Target, a DUF2170 domain-containing protein from Gammaproteobacteria: MSYQQRLTELATEIDGAVTESELVLRTELIEGEEGVNVLIVSVEDREEFPVYITIDDSQVLCISHLWLEDEVIAEKRAELLDALLAMNVPMPLSSFSKLGDQYLIFGALSNQSSVNHVLEEIDMLSNNTLTAIEEFADFLQA

Starting antibody Fv, with heavy (HC) and light (LC) chains each numbered sequentially: VH: QITLKESGPTLVKPTQTLTLTCTFSGFSRSSRYYRDSWIRQPPGKALEWLASIDRFDFKFYNPSLKSRLTVTKDTSKNQVVLTMTNMDPVDTATYYCARRGSRDSIYWGQGTLVTVSS VL: DIQMTQSPSSLSTSVGDRVTITCRASQDVQKNLAWYQQKPGKAPKLLIYDATKLQSGVASRFSGSGSGTDFTFTISSLQPEDVATYFCQQERFTPYTFGQGTKLEIK

Structure prediction before any mutation:
């Protein structure tokens, strides 16, 4: 079974699922560039923070976007980066990172992970995203 | 209430590049997620999705047209732009832009007819 | 690509009649299906989302049912203002695809 077929199966299994924290999930599958598909997971009542999921020969990667570089208060940027890096160990199942100008929170799983492990990751990632938005609000421009 | 308006040429010659602009008014700058799409409808035929771009600049395209399409946005002007290369008479259609905030919230522009003829 | 096949392609019936339109997806789209109304020269208007949910401000005579591959759109009692083309759209897999439409007319 190809990884893209596996992602399609995950899309089906996750759609309509209810996570441990009672998050209701909806999915859609987007054909990306060069045959790499992206699964978009919408979290009911948290539509501002969809979860993007990919799978390849390395991993299942789950991403939620936080804010853009131009939203960060420039004088506080160094402190923000230090705080984000420091949080990566105590924060369960999620880590902060950047991709270009995008600040993001992600979780990485084995590409052999079960749907239950992916659901657990989505649940924790979505909860950690809301916590991060609240905790780091003072670093962002109004 | 948000209003969308498509603008651009109404007549294009074959092989030319079409550029269409969708301008949003009444738009809030809140952090609410949104996804903007371009959809076209040839006369008397089904709608065809072309491309989308979301708040986080994630872009995705109809695979059958991907090599001809580019979607971009300019948040300072509240605009989304579609570029379609190598136009052909079969591309004659009404072109719409639409914004979706959630599954139950979609706003459409009025549409603009683009005719491709030699 | 997921093909969306509607039936019938056109329908002529009387005010007050029950109208039923079906949509079949070539693959399982679960509940990621919308129904639209389009009048001549106008943009589509969303009526039903997630297969069964009525959009805010849409008359209660419109309804949708189904899941997976087989979907039904119903107008319980046809009104003169319901003359339009109706079509389904799946939103589960790109490319997002639309049915060819059902043209509804009054006898």
């Amino acid at each position: 079974m190809s990884y893209q077929q596996r992602l399609t199966e995950l899309a089906t299994e996750i759609d309509g699922a209810v996570t441990e924290s009672e998050l209701v999930l909806r999915t859609e599958l987007i054909e990306g560039e060069e045959g790499v598909n992206v699964l978009i997971v919408s979290v009911e009542d948290r539509e501002e923070f969809p979860v993007y999921i990919t799978i390849d020969d390395s991993q299942v990667l789950c991403i939620s976007h936080l804010w853009l570089e131009d939203e960060v208060i420039a004088e506080k940027r160094a402190e923000l980066l230090d705080a984000l890096l420091a949080m990566n160990v105590p924060m369960p199942l999620s880590s902060f990172s950047k991709l270009g100008d995008q600040y993001l929170i992600f979780g990485a799983l084995s590409n052999q992970s079960s749907v239950n492990h992916v659901l657990e990751e989505i649940d924790m990632l979505s909860n950690n995203t809301l916590t991060a938005i609240e905790e780091f609000a003072d670093f962002l421009q109004a | 209430q948000i209003t969308l308006k498509e603008s651009g040429p109404t007549l294009v010659k074959p092989t030319q590049t079409l550029t269409l602009t969708c301008t949003f008014s009444g738009f809030s700058r809140s952090s609410r997620y949104y996804r903007d799409s371009w959809i076209r409808q040839p006369p008397g035929k089904a709608l065809e999705w072309l491309a989308s771009i979301d708040r986080f600049d994630f872009k995705f395209y109809n695979p059958s047209l991907k090599s001809r399409l580019t979607v971009t946005k300019d948040t300072s002007k509240n605009q989304v732009v579609l570029t379609m290369t190598n136009m052909d008479p079969v591309d004659t259609a009404t072109y719409y832009c639409a914004r979706r905030g959630s599954r139950d919230s979609i706003y459409w522009g009025q549409g603009t007819l683009v005719t491709v003829s030699s | 690509d997921i093909q969306m096949t509607q039936s019938p392609s056109s329908l002529s019936t009387s005010v007050g009649d029950r109208v039923t339109i079906t949509c079949r997806a070539s693959q399982d789209v679960q509940k990621n299906l919308a129904w639209y109304q389009q009048k001549p020269g106008k943009a589509p208007k969303l009526l039903i989302y997630d297969a069964t949910k009525l959009q805010s401000g849409v008359a209660s005579r419109f309804s949708g049912s189904g899941s997976g591959t087989d979907f039904t759109f119903t107008i319980s009692s046809l009104q003169p203002e319901d003359v339009a083309t109706y079509f389904c759209q799946q939103e589960r897999f790109t490319p997002y695809t639309f049915g060819q439409g059902t043209k509804l007319e009054i006898k």

All structures and effects on binding described here come from calculation, not from measurement.

## Mutant 1

What does HC R35S, in CDR-H1, do to the starting design?

Prediction: It is strongly disfavored by the calculation. HC R35 forms a salt bridge with target E28, which a short, uncharged serine cannot replace. The mutant yields no reliable complex, so the lost bridge is only the likely cause.

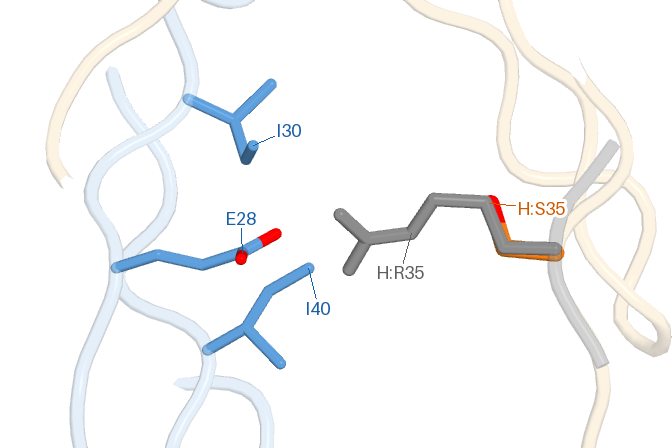
HC R35S near target E28, I30 and I40, with the old side chain gray, the new one orange and the target blue. These views use one predicted model apiece and draw its polar contacts as dashes; the description keeps to bonds found in a majority of the models.

## Mutant 2

How does HC S31F with LC N32Y/E91T/R92I fare?

Prediction: The set is predicted to be strongly deleterious, and its placement on the target is uncertain. In the starting design, LC R92 pairs with target D15 and hydrogen-bonds to A11, T27 and L29, while LC N32 bonds to target R26 and T27. Replacing these polar side chains may be costly, but no change is tested alone.

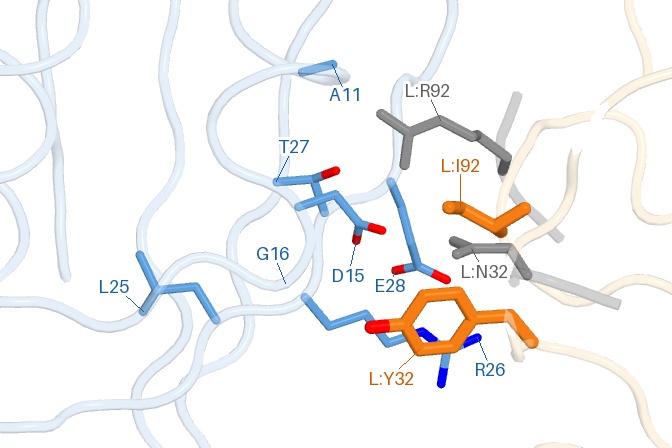
LC N32Y/R92I near target A11, D15, R26 and T27.

## Mutant 3

What follows from HC R55H, in CDR-H2?

Prediction: The calculation disfavors it. HC R55 only grazes target E71, and histidine makes no lasting contact. Weaker charge attraction may contribute, as may the loss of hydrogen bonds from HC F56 to target Q102 and LC Q30 to target T12.

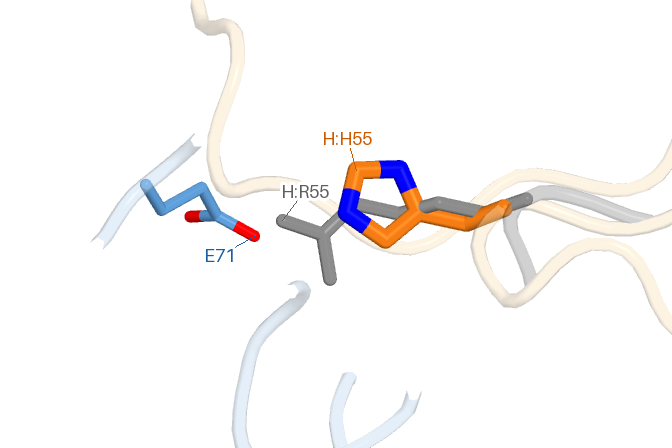
HC R55H beside target E71.

## Mutant 4

What happens when HC Y33G removes a CDR-H1 ring?

Prediction: The change is predicted to be neutral and is not kept. Tyrosine rests against target E48 and P50, whereas glycine has no stable contact. Neighboring HC Y34 now meets target E47 and E48, which may compensate.

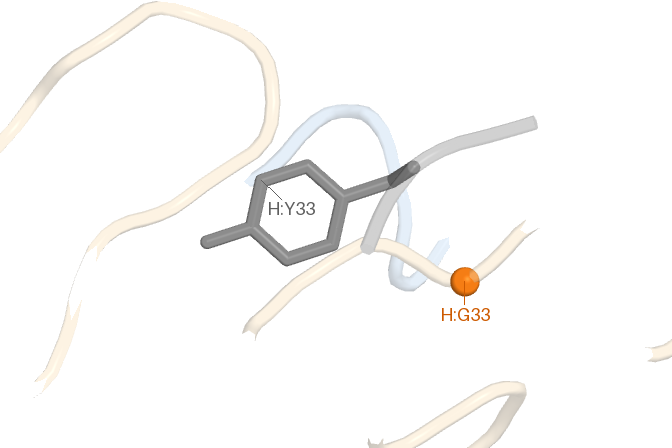
HC Y33G, with the old binder overlaid on the new pose and no target residue close enough to draw.

## Mutant 5

How does HC Y33H compare?

Prediction: It is favored by the calculation and becomes the current lead. Histidine keeps the packing against target E48 and P50, while HC F56 gains contact with target L66, W67 and L68. The benefit may come from this adjustment in CDR-H2.

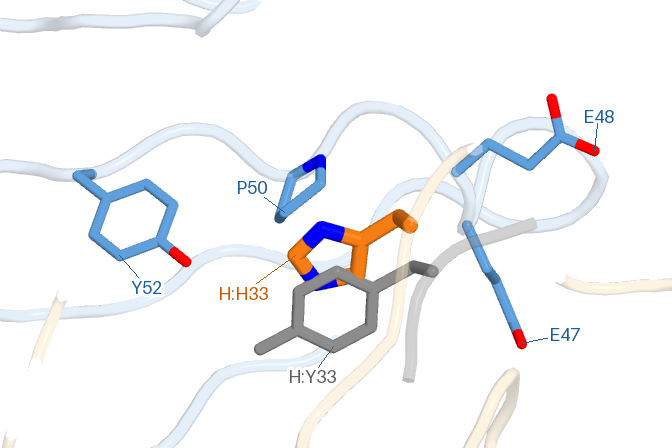
HC Y33H near target E47, E48, P50 and Y52.

## Mutant 6

What does HC H33Y/R35Q/F58P with LC T94S do?

Prediction: It is strongly disfavored, and no dependable complex emerges. Besides reversing the previous change, it removes the HC R35 charge facing target E28 and the HC F58 ring lying on target I30, V38 and Y52. It also trims LC T94, another partner of target I30. These effects cannot be separated.

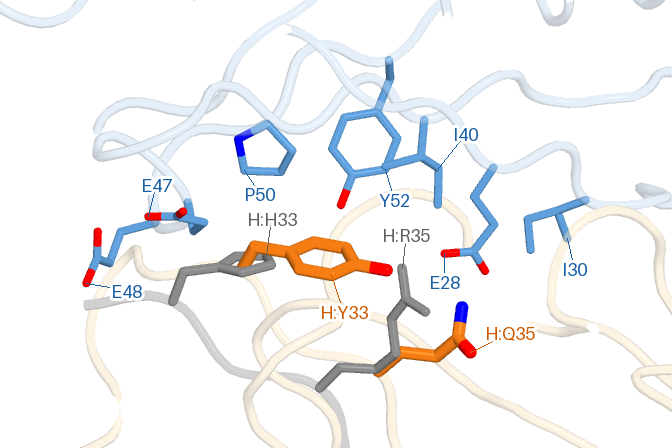
HC H33Y/R35Q near target E28, E48, P50 and Y52.

## Mutant 7

What is the effect of HC S31L, in CDR-H1?

Prediction: The change is predicted to be beneficial and joins HC Y33H in the current lead. Neither serine nor leucine contacts the target consistently, so direct contacts do not explain this. A new hydrogen bond from HC H33 to target Y52 suggests an indirect effect on the loop.

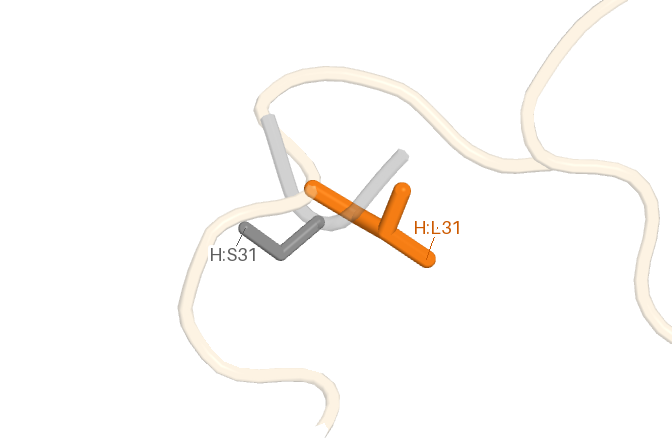
HC S31L, with no target residue near enough to show.

## Mutant 8

How does the larger ring of HC H33W fare?

Prediction: The calculation is indifferent, and the current lead keeps histidine. Tryptophan also lies against target E48 and P50 and hydrogen-bonds to Y52, so its extra bulk appears to add little.

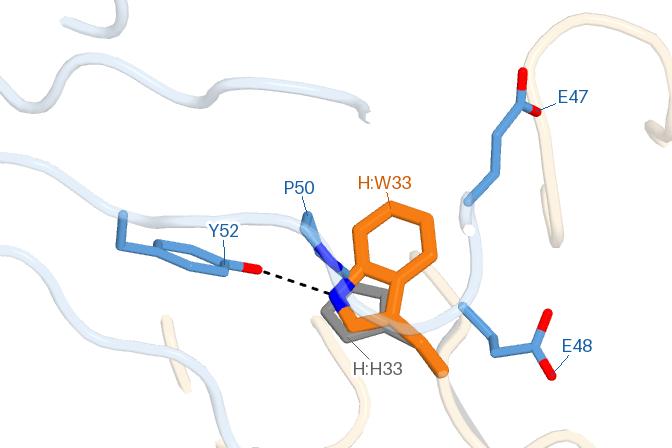
HC H33W near target E47, E48, P50 and Y52.

## Mutant 9

What comes of HC R35K/F56Y/R103K with LC N32H?

Prediction: Together they are predicted to be highly deleterious, leaving no trustworthy pose. In the current lead, HC R35 pairs with target E28, HC F56 sits against target H65, W67, L68 and Q102, and HC R103 and LC N32 both meet target R26. Lysine preserves charge, so shape or hydrogen-bond geometry probably matters somewhere in this set.

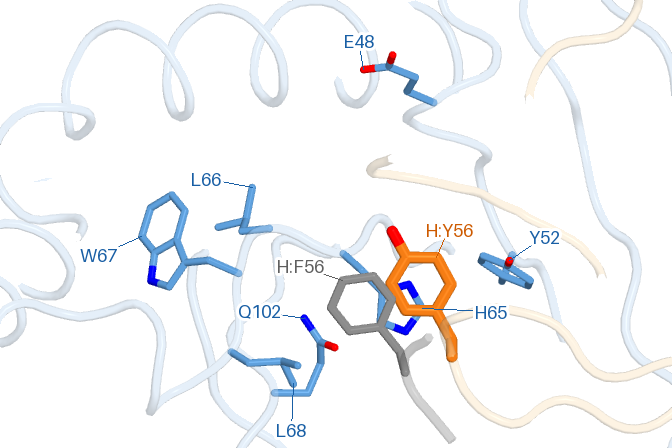
HC F56Y near target H65, W67, L68 and Q102.

## Mutant 10

How does the calculation treat HC R35N/D54M/Y61R with LC D50Q?

Prediction: It strongly disfavors the mutant and cannot place it reliably. The changes remove the charges that pair HC R35 with target E28 and LC D50 with target R26, plus the HC D54 group that bonds to target Y52. Any of these losses could contribute.

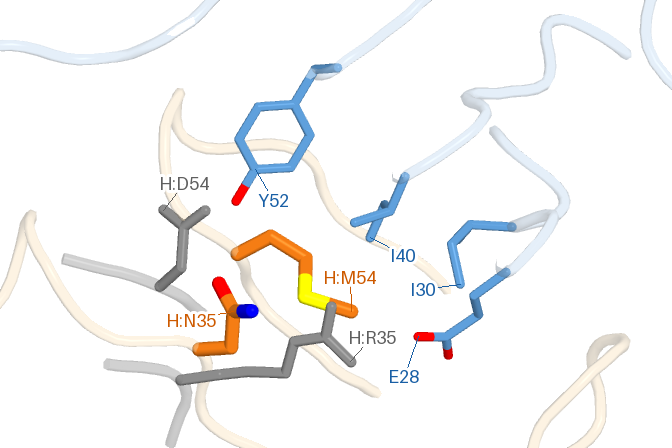
HC R35N/D54M near target E28, I30, I40 and Y52.

## Mutant 11

What about HC R32L/F56Q with LC Q30R/R92N?

Prediction: A large deleterious effect is predicted. HC L32 loses target F49, HC Q56 loses target W67 and L68, and LC N92 keeps only the backbone bond to target L29. LC R30 picks up polar contacts with target D15 and T27, apparently without making up the difference.

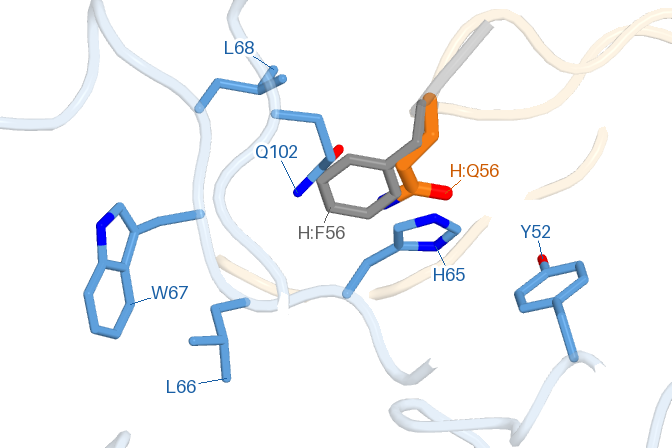
HC F56Q near target H65, W67, L68 and Q102.

## Mutant 12

What does LC T94I do in CDR-L3?

Prediction: It is heavily disfavored by the calculation. Isoleucine still touches target I30, but the hydrogen bonds to the backbone of target L29 and E31 disappear. With no hydroxyl and more bulk, it probably keeps the loop from lining up along this strand.

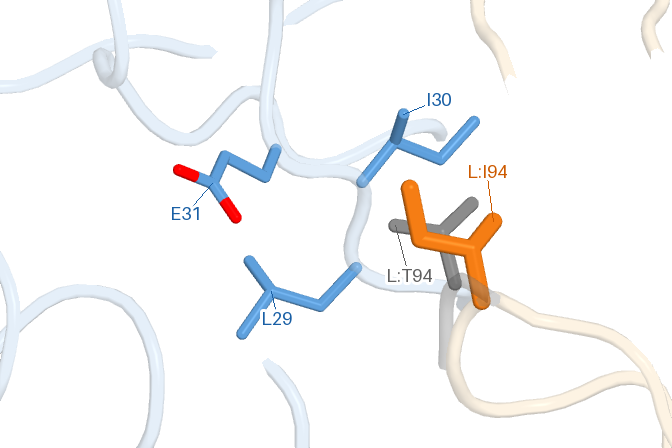
LC T94I beside target L29, I30 and E31.

## Mutant 13

How does HC H33F compare with the current lead?

Prediction: It is predicted to be neutral, so histidine stays. Phenylalanine retains the packing on target E48 and P50 without the hydrogen bond to Y52, suggesting that this bond is dispensable.

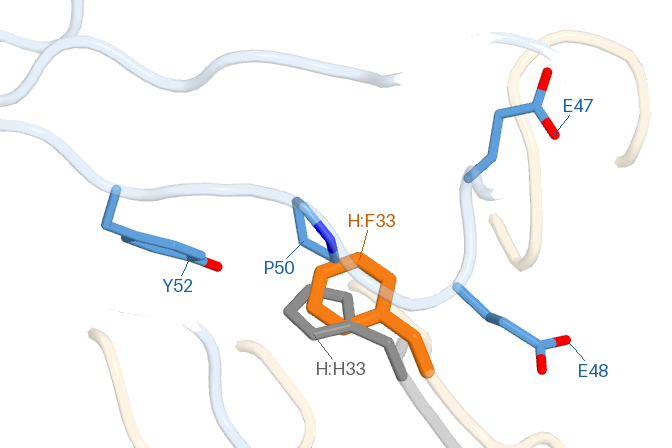
HC H33F near target E47, E48, P50 and Y52.

## Mutant 14

What results from HC R29Y/F56Y with LC E91R/R92S?

Prediction: The calculation disfavors the combination. LC S92 loses target A11, D15 and T27, while HC Y56 loses target W67 and L68. These losses plausibly outweigh new salt bridges from HC K66 to target E33 and HC R100 to target E28.

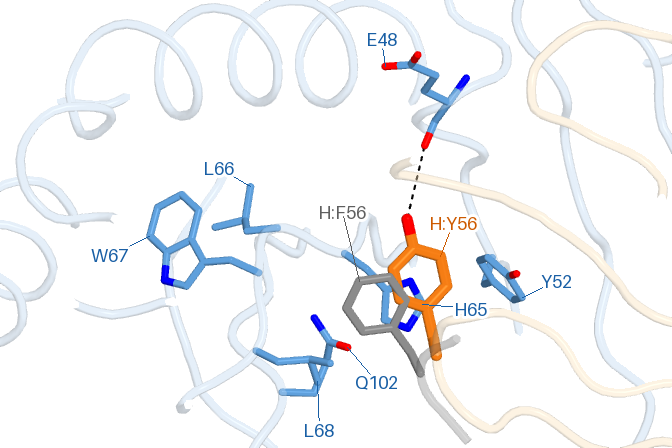
HC F56Y with target H65, L66, W67, L68 and Q102.

## Mutant 15

What about HC H33W/D54E with LC V29I/E91Y?

Prediction: The set is predicted to be beneficial, and all four changes enter the current lead. The longer HC E54 keeps the hydrogen bond to target Y52 and now also packs against it, while the other three positions show no change in contacts. That packing may help, but only HC H33W has been tested alone, with a neutral result.

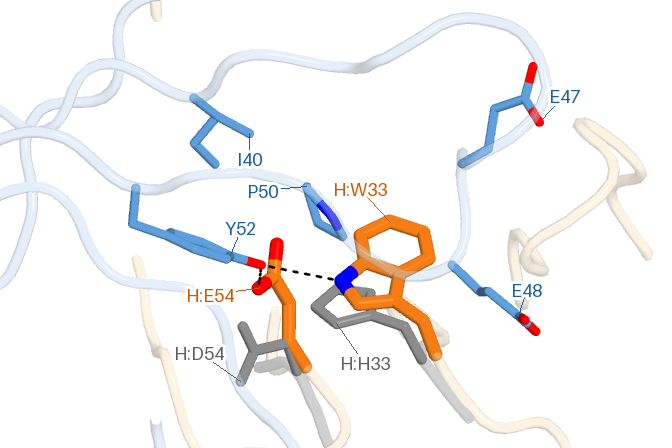
HC H33W/D54E near target I40, E48, P50 and Y52.

## Mutant 16

How does HC R35Y with LC Q30R/K31W/D50Q fare?

Prediction: This mutant is strongly disfavored. HC Y35 and LC Q50 merely brush target E28 and R26, where salt bridges stood, and LC N32 loses its bond to target R26. A new bridge from LC R30 to target D15 seems insufficient to compensate.

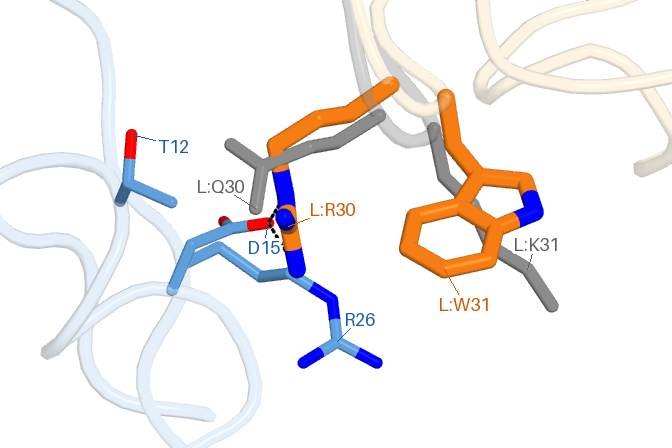
LC Q30R/K31W near target T12, D15 and R26.

## Mutant 17

What is the effect of HC K59Y, in CDR-H2?

Prediction: It is predicted to be strongly deleterious. Lysine has only a marginal contact with target E33 and tyrosine has no persistent one, which hardly explains so large an effect. The cause may be indirect, since HC R32 loses its packing on target E48 and F49, and HC W33 on target E48.

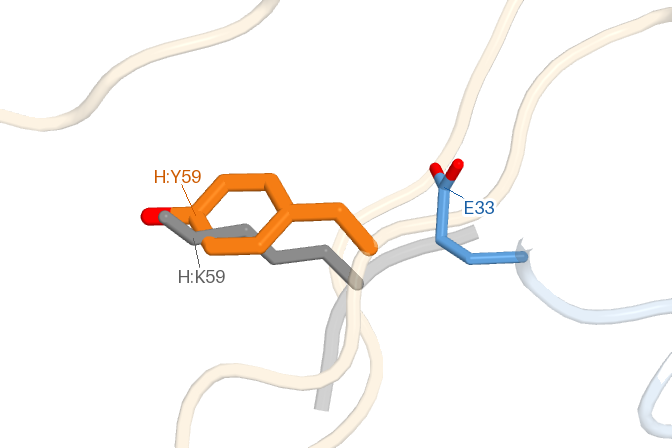
HC K59Y beside target E33.

## What the target wants

The best-ranked design is mutant 15, which carries HC S31L/Y33W/D54E and LC V29I/E91Y relative to the start. The calculation strongly favors it over the starting design and models its interface with confidence.

Its sequence: VH: QITLKESGPTLVKPTQTLTLTCTFSGFSRSLRWYRDSWIRQPPGKALEWLASIERFDFKFYNPSLKSRLTVTKDTSKNQVVLTMTNMDPVDTATYYCARRGSRDSIYWGQGTLVTVSS VL: DIQMTQSPSSLSTSVGDRVTITCRASQDIQKNLAWYQQKPGKAPKLLIYDATKLQSGVASRFSGSGSGTDFTFTISSLQPEDVATYFCQQYRFTPYTFGQGTKLEIK

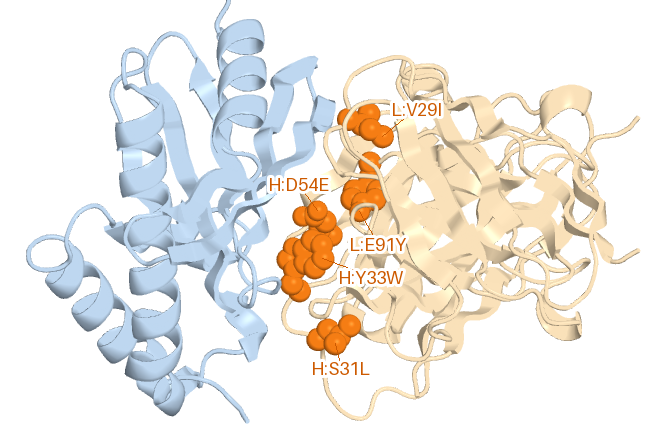
The final complex, with the target pale blue, the binder pale orange and side chains that differ from the start as orange spheres.

The predictions favor well-matched polar partners along the target strand from R26 to E31. HC R35 pairs with target E28, and LC T94 hydrogen-bonds to the strand's backbone; single changes support both. Combined changes suggest also keeping LC D50 and N32 opposite target R26, and LC R92 against target D15 and T27.

The favored designs also place HC F58 on target I30, V38, I40 and Y52, and HC F56 on target H65 through L68. Against target E48 and P50, HC position 33 accepts histidine, tryptophan or phenylalanine about equally, with histidine preferred to tyrosine. Leucine is favored at HC 31, and an acidic residue at HC 54 appears to suit target Y52.

The calculations argue against replacing HC R35, putting isoleucine at LC 94, or giving up the salt bridges to target D15 and R26. They also favor retaining HC R55 and K59 near the acidic target residues E71 and E33, even where those contacts look slight.